# Substitutions in a minibinder against SlyD

The target is the FKBP-type peptidyl-prolyl cis-trans isomerase SlyD from Pseudomonadota.

Target sequence: MRLVNRDDRLAIRYRILDQNGVVVEDSDDEPVVISLGDNILPSAVNQALLGQRVGDELRLSINASDEAFGSYDENMIQLLARNEFADVGEISVGMLLEFSMPNGEALAGYVTAIDDEEVSVDFNHPLIGRDCVYEICLVGFADSDCSGAL

Starting binder sequence: MIDAFIEANREFMKLLKESSDKEDAVLAVRIFQINLVKKGIKAGEKYIKDLEEAIKNYSPKKREETKKFIKVMKKFVEAAR

This is the structural model for those sequences.
């Protein structure tokens, strides 16, 4: 029986819940593939997955220091020219707006300040600095035959 | 579409001013909008359903307040279609 190792690619199902037990993100109906060695998951989650087997289920309380959504990063605050918002209409501090990045990715940005020339937008995840819960089911390994795991 | 998103944000801002737990309310609105923006309408609807289930365990006051946010979220999803 195969055990999870540091460099494995895994197919998982997951939920992330906030402090009120509200599901804030999940894998929905289809498992997602993650690379354990890339440290995409929080450190506590990576440690808990090591040595696990297909079919194992984990429930982990992740506090803010485990950086589940990263650390707050002032470089994620971007200054955008006011004229980029001419077609949006009136905007105010506290609005969450959709932005298209040069790579085609859509991001949500939170307006933190507005002046005559620039709009300050914060792209940090709102759960940074907050506790959450990860619920994870290990469905399989991505580089193996998954016919029995479907 | 842009006009609908701005109108929904104005409605959220009004509800946030009246909220008994502003920090928690801001979080819920931000998570909803992030799901809608990054994963689309289906994810926004999923968040609304999960929130509707979770509020069954809230105090009556917080449940009533959160239902107002959910109403605006549903309008936002319909406008985004």
């Amino acid at each position: 029986m195969r055990l999870v190792n540091r460099d494995d690619r895994l197919a998982i199902r997951y939920r992330i819940l906030d402090q009120n037990g509200v599901v804030v993100e999940d894998s929905d109906d289809e498992p997602v593939v993650i690379s354990l060695g890339d440290n995409i998951l929080p450190s506590a989650v990576n440690q808990a997955l090591l040595g696990q087997r297909v079919g194992d289920e984990l429930r982990l309380s992740i506090n803010a220091s485990d950086e589940a959504f990263g650390s707050y990063d002032e470089n994620m605050i971007q200054l955008l020219a006011r004229n980029e918002f001419a077609d949006v209409g009136e905007i105010s501090v506290g609005m969450l707006l959709e932005f298209s990045m040069p790579n085609g990715e859509a991001l949500a940005g939170y307006v933190t300040a507005i002046d005559d020339e620039e709009v300050s937008v914060d792209f940090n995840h709102p759960l940074i600095g907050r506790d959450c819960v990860y619920e994870i089911c290990l469905v399989g390994f991505a580089d193996s035959d998954c016919s029995g795991a479907l | 579409m842009i006009d609908a998103f701005i109108e929904a944000n104005r409605e959220f801002m009004k509800l946030l001013k009246e909220s008994s737990d502003k920090e928690d309310a801001v979080l819920a609105v931000r998570i909803f909008q992030i799901n809608l923006v990054k994963k689309g309408i289906k994810a926004g609807e999923k968040y609304i359903k999960d929130l509707e289930e979770a509020i069954k365990n809230y105090s009556p006051k917080k449940r009533e307040e959160t239902k107002k946010f959910i109403k605006v979220m549903k309008k936002f999803v319909e406008a985004a279609r």

All structures and binding outcomes here are predicted from modelled complexes, and none is measured.

Round 1. The substitution p.Asp50Leu is a predicted regression from the starting binder, which remains the working design. In helix 3, binder Asp50 lies against target Val23, close to the like charge of target Asp26. Leucine removes that charge, but the variant cannot be placed reliably on the target. A hydrophobic side chain may be a poor fit beside this acidic neighbour.

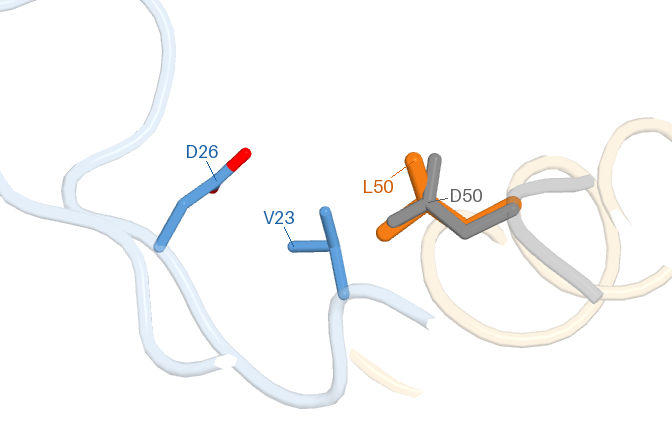
Binder p.Asp50Leu with target Val23 and Asp26, showing the old side chain in gray, the new one in orange and target residues in blue. These views use one predicted model apiece and draw its polar contacts as dashes; the text goes by what most predictions agree on, which may be fewer bonds.

Round 2. Introduced into the working design, p.Tyr58Arg loosens predicted binding. Tyr58, in a binder loop, rests against target Asn20, whereas arginine makes a hydrogen bond to that residue's backbone. The new bond apparently does not make up for the lost contact with an aromatic ring.

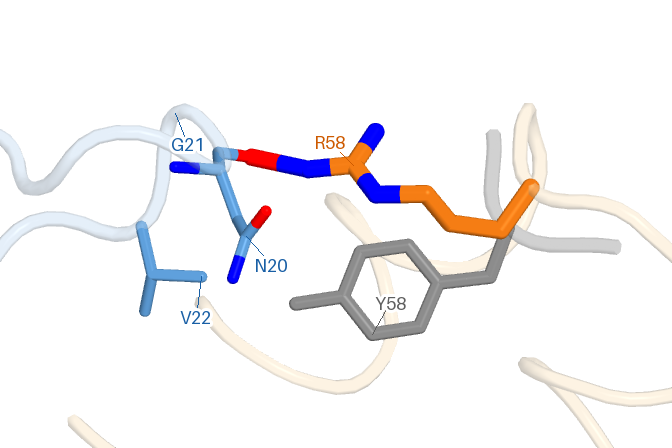
Binder p.Tyr58Arg with target Asn20, Gly21 and Val22.

Round 3. With p.Asn9Leu, p.Leu27Glu and p.Tyr58Gln installed, the design is expected to be a far inferior binder. Beforehand, binder Asn9 touches target Met95 and hydrogen-bonds to the Leu96 backbone, binder Leu27 sits against target Pro126, Leu127 and Arg130, and binder Tyr58 meets target Asn20. The variant has no dependable modelled position. Losing the bond or putting a charge on a largely hydrophobic patch could each hurt, but the three effects cannot be separated.

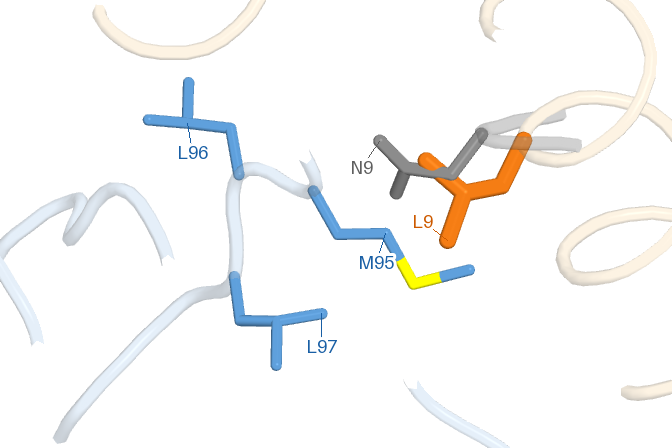
Binder p.Asn9Leu with target Met95, Leu96 and Leu97, the variant overlaid on the earlier design's pose.

Round 4. The substitution p.Asp50Asn is a predicted improvement and is carried into the working design. Binder Asn50 keeps the contact with target Val23 and adds a hydrogen bond to its backbone, while binder Lys46 gains a salt bridge to target Asp28. The amide probably suits this site because it removes the repulsion from target Asp26 and, unlike leucine, can donate a hydrogen bond.

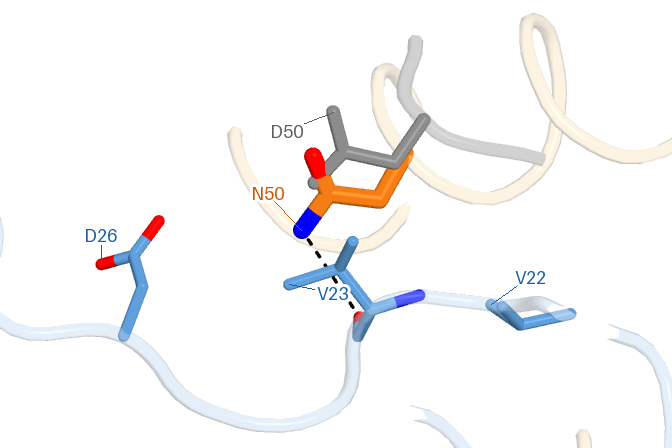
Binder p.Asp50Asn with target Val22, Val23 and Asp26.

Round 5. Built into the working design, p.Leu16Val weakens predicted binding. Binder Leu16, in helix 1, only grazes target Gly94, and valine makes no lasting contact. So small a contact change explains little, although a β-branched residue may also be less comfortable in the helix.

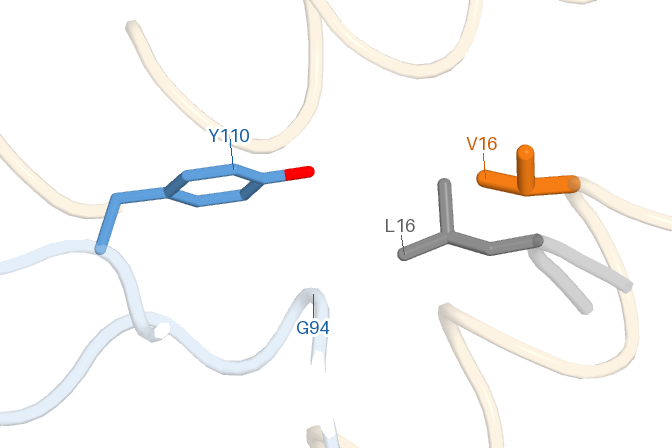
Binder p.Leu16Val with target Gly94 and Tyr110.

Round 6. With p.Leu51Arg installed, the design is predicted to be an inferior binder. Both side chains reach target Val22 from helix 3, but in the variant binder Ala54 loses target Val22 and binder Tyr58 loses target Asn20. A long, charged residue at this hydrophobic spot seems to unsettle its neighbours.

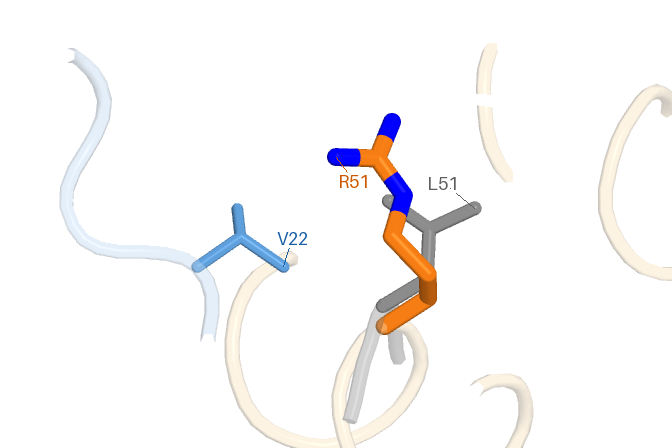
Binder p.Leu51Arg with target Val22.

Round 7. The substitution p.Arg30Met is a computed step back from the working design. Binder Arg30, in helix 2, lies along target Tyr110 and Pro126 and hydrogen-bonds to the backbone of target Asn124. Methionine keeps the first two contacts and adds target Leu96, but loses the bond. This suggests that the polar tip is worth more than extra hydrophobic contact.

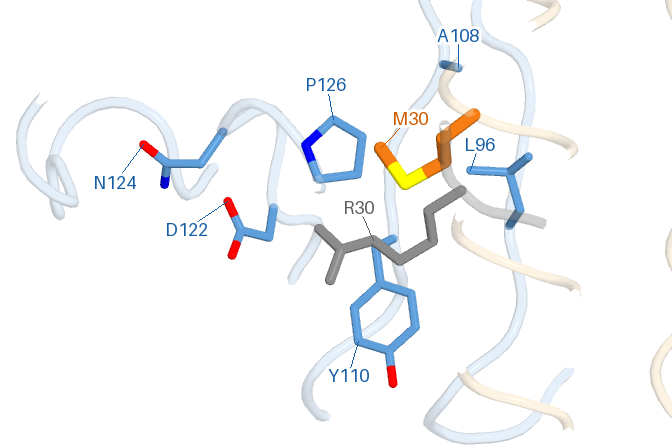
Binder p.Arg30Met with target Leu96, Ala108, Tyr110, Asp122, Asn124 and Pro126.

Round 8. Placed in the working design, p.Arg30Gln loosens modelled binding. Glutamine still touches target Tyr110 and Pro126 but makes no bond to the target Asn124 backbone. Polarity alone appears insufficient without the reach or positive charge of arginine.

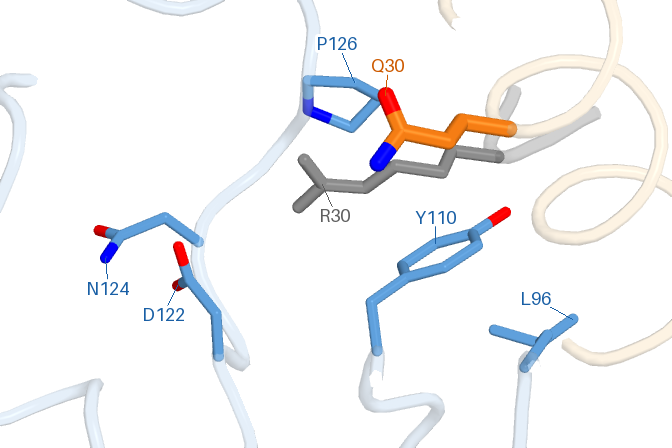
Binder p.Arg30Gln with target Leu96, Tyr110, Asp122, Asn124 and Pro126.

Round 9. With p.Arg30Asn in place, the design is expected to be a much poorer binder. Asparagine contacts target Leu96 and Pro126, giving up both the Asn124 bond and the contact with Tyr110. Methionine and glutamine still reach that ring, so its loss may account for the larger drop.

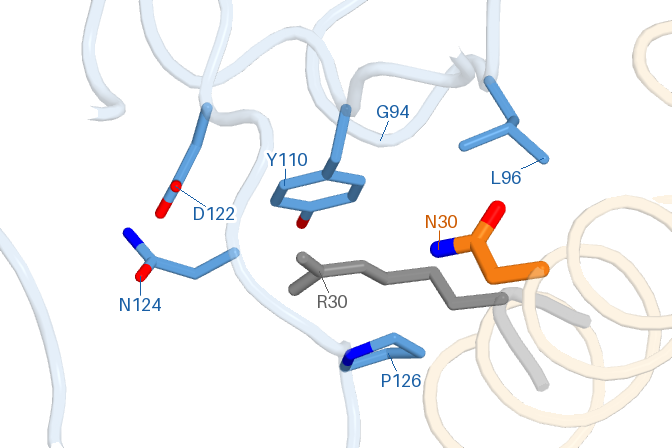
Binder p.Arg30Asn with target Gly94, Leu96, Tyr110, Asp122, Asn124 and Pro126.

Round 10. The substitution p.Met1Gly is a predicted improvement and joins p.Asp50Asn in the working design. Neither methionine nor glycine makes a persistent target contact from the tip of the binder's N-terminal strand, so the contacts do not explain the gain.

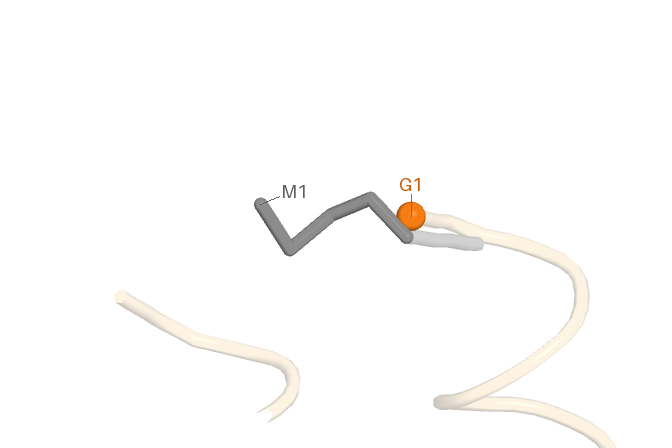
Binder p.Met1Gly, with no target residue near enough to be drawn.

Round 11. Introduced together, p.Asp24Asn, p.Ala54Leu and p.Lys62His greatly loosen predicted binding. Binder Asn24 retains the hydrogen bond that aspartate makes to target Asn20, but His62 loses the one that lysine makes to the same residue. Binder Leu54 touches target Gly21 as well as Val22. Binder Lys46 gains contact with target Asp26, while Asn50 loses its bond to target Val23 and Tyr58 leaves target Asn20. This round alone cannot assign the loss to one substitution.

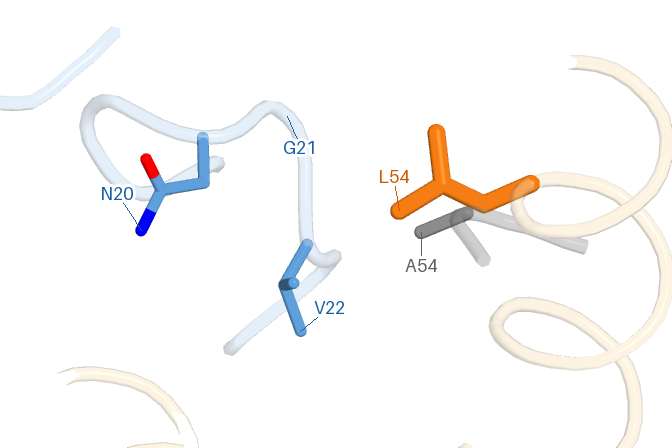
Binder p.Ala54Leu, one of the round's substitutions, with target Asn20, Gly21 and Val22.

Round 12. With only p.Ala54Leu installed, the design is predicted to be a far inferior binder. Leucine still meets target Val22, and binder Lys46 again gains contact with target Asp26. However, binder Asn50 loses its bond to the target Val23 backbone, and binder Tyr58 and Lys62 both let go of target Asn20. The extra bulk probably wedges helix 3 away from this stretch of the target, and could account for much of the previous round's result.

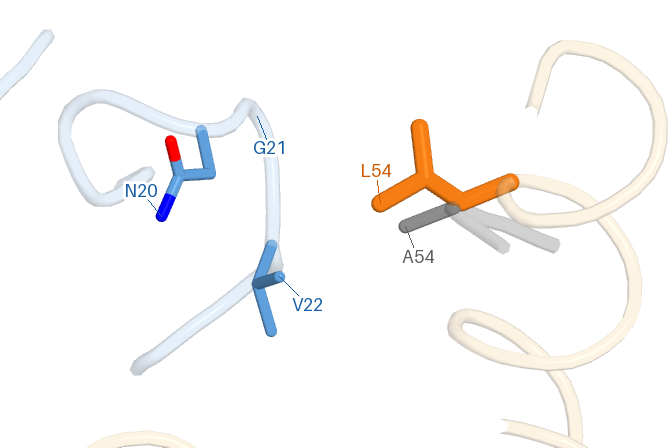
Binder p.Ala54Leu with target Asn20, Gly21 and Val22.

Round 13. The substitution p.Val26Met is a modelled regression from the working design. Valine and methionine both touch target Tyr110 from binder helix 2. The longer side chain finds no new partner, and the contacts give no clear reason for the decline.

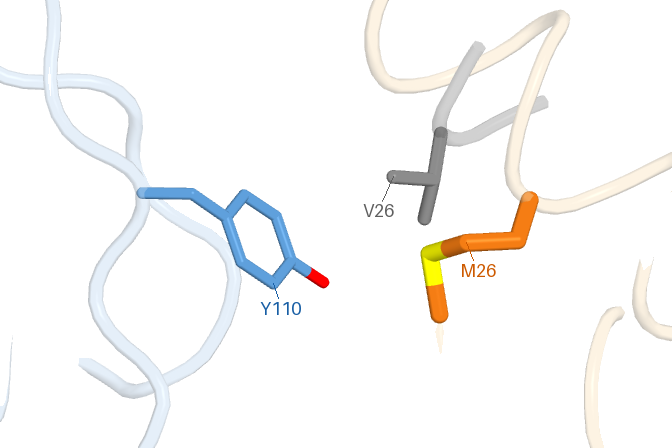
Binder p.Val26Met with target Tyr110.

Round 14. Built into the working design, p.Asp3Arg leaves predicted binding about the same and is not kept. Binder Asp3, in the N-terminal strand, has no stable target partner. Arginine lies against target Glu98 and forms both a salt bridge and a backbone-to-backbone hydrogen bond with it. Binder Ile6 meanwhile loses target Val88, which may offset the gain.

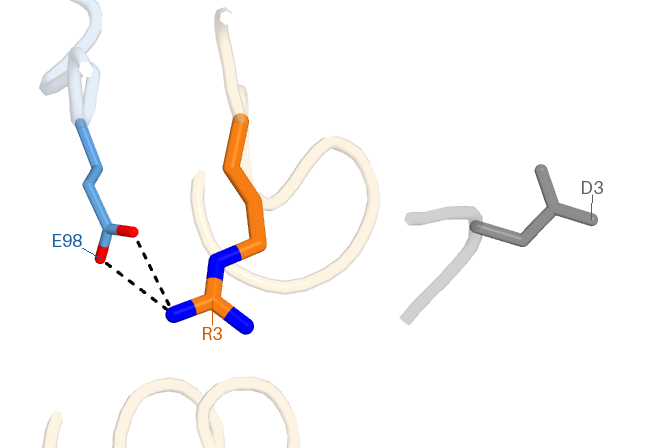
Binder p.Asp3Arg with target Glu98, the old binder overlaid on the new pose.

Round 15. With p.Ile31Leu, p.Lys38Glu and p.Ala43Lys installed, the variant is expected to be a roughly equivalent binder, and the working design stays unchanged. Binder residue 31 keeps target Leu127 and trades Val24 for Pro126. Where binder Lys38 only brushes target Ala106, glutamate contacts target Leu107 and hydrogen-bonds to the Ala108 backbone. Binder residue 43 has no consistent contact in either form. The substitutions may each be neutral or may cancel out.

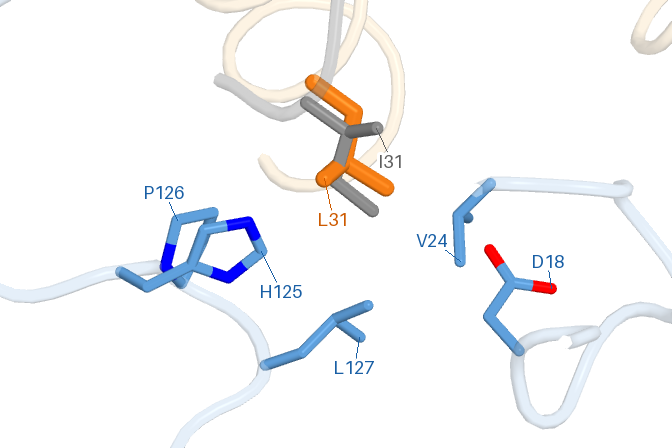
Binder p.Ile31Leu with target Asp18, Val24, His125, Pro126 and Leu127.

Round 16. The substitution p.Tyr58His is a predicted regression from the working design. Like arginine in round 2, histidine replaces tyrosine's close contact with target Asn20 with a hydrogen bond to its backbone. Both results suggest that the broad tyrosine ring serves better here than that bond.

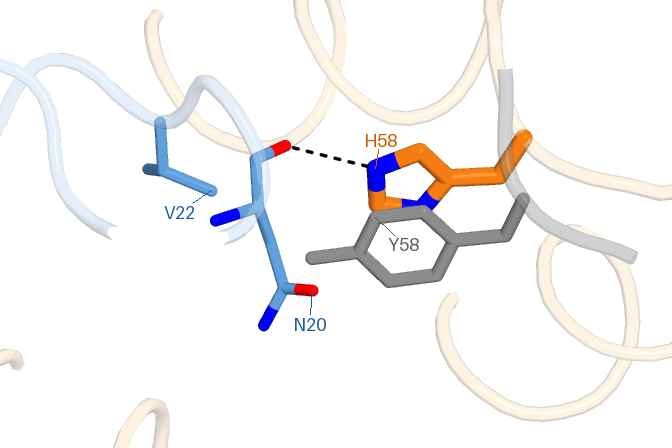
Binder p.Tyr58His with target Asn20 and Val22.

Round 17. Introduced into the working design, p.Leu51Phe sharply weakens predicted binding. Phenylalanine still touches target Val22, but binder Tyr58 shifts from resting on target Asn20 to bonding with its backbone, and binder Glu23 no longer lies against target Arg130. Since arginine at position 51 also disturbs Tyr58, the likely problem is size, even when the side chain is hydrophobic.

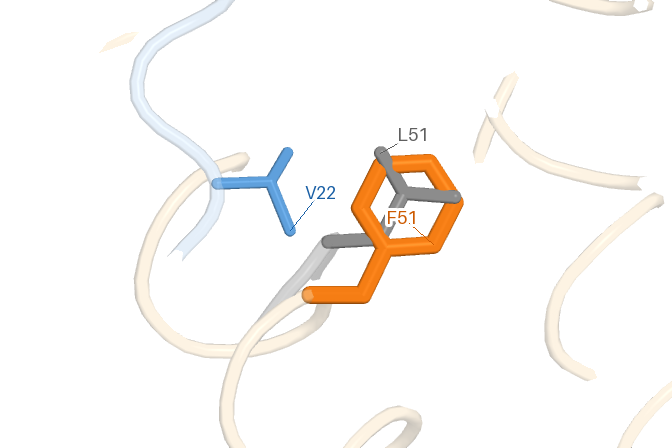
Binder p.Leu51Phe with target Val22.

Round 18. With p.Asp3Arg, p.Val29Met and p.Ala43Lys installed, the design is predicted to be a superior binder, and all three are carried forward. Binder Arg3 engages target Glu98 as in round 14, Met29 keeps valine's contact with target Leu96, and Lys43 forms a salt bridge to target Asp28 where alanine has no steady partner. Binder Gly1 gains a backbone-to-backbone hydrogen bond with target Ser100, and Ile2 gains target Glu84 and Phe85. Binder Ile6 loses target Val88, and Glu23 loses its close packing with target Arg130. The N-terminal strand appears better seated, but no single substitution can take the credit: p.Asp3Arg is neutral alone, and the other two are not tested singly.

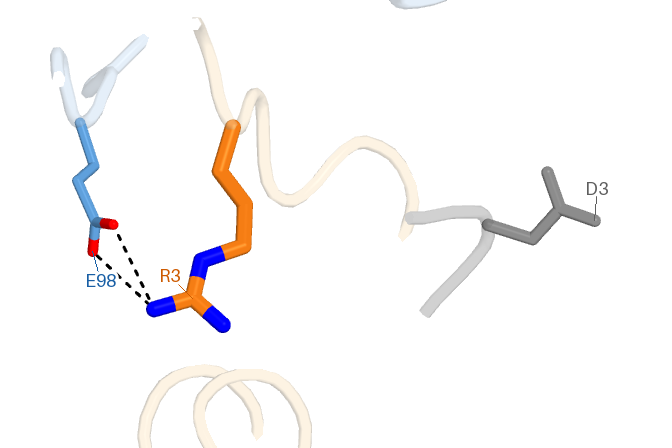
Binder p.Asp3Arg with target Glu98, the old binder overlaid on the new pose.

The best design overall carries p.Met1Gly, p.Asp3Arg, p.Val29Met, p.Ala43Lys and p.Asp50Asn. It is predicted to bind far better than the starting binder, and its interface is modelled with confidence.

Final binder sequence: GIRAFIEANREFMKLLKESSDKEDAVLAMRIFQINLVKKGIKKGEKYIKNLEEAIKNYSPKKREETKKFIKVMKKFVEAAR

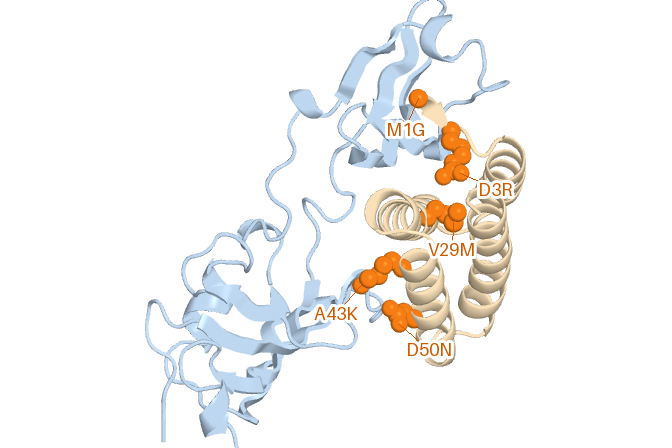
The whole final complex, with the target in pale blue, the binder in pale orange and side chains that differ from the start as orange spheres.

Against SlyD, the predictions favor a binder whose helix 2 covers a largely hydrophobic surface. Binder Leu27, Ile31 and Ile34 cover target Pro126 and Leu127 between them, Val26 meets target Tyr110, and Met29 and Gln33 meet target Leu96. The clearest preference in this helix is arginine at position 30, which in the final model contacts target Tyr110 and Pro126, bonds to the Asn124 backbone and forms a salt bridge with Asp122.

Along target Asn20 to Val23, the predictions favor a close fit: a neutral amide at binder position 50, leucine at 51, a small alanine at 54 and tyrosine at 58, with binder Asp24 and Lys62 hydrogen-bonding to target Asn20. The favored design also has glycine at position 1 and pairs its N-terminal strand with the backbone of target Glu98 and Ser100. Its basic residues face the target's acidic ones, with binder Arg3 at target Glu98 and binder Lys39, Lys43 and Lys46 along target Glu25, Asp26 and Asp28, although an added salt bridge does not by itself ensure a gain.

The predictions disfavor extra bulk at binder positions 26, 51 and 54, shorter neutral side chains at 30, valine at 16, aspartate or leucine at 50, and trading the ring contact of Tyr58 for a backbone hydrogen bond.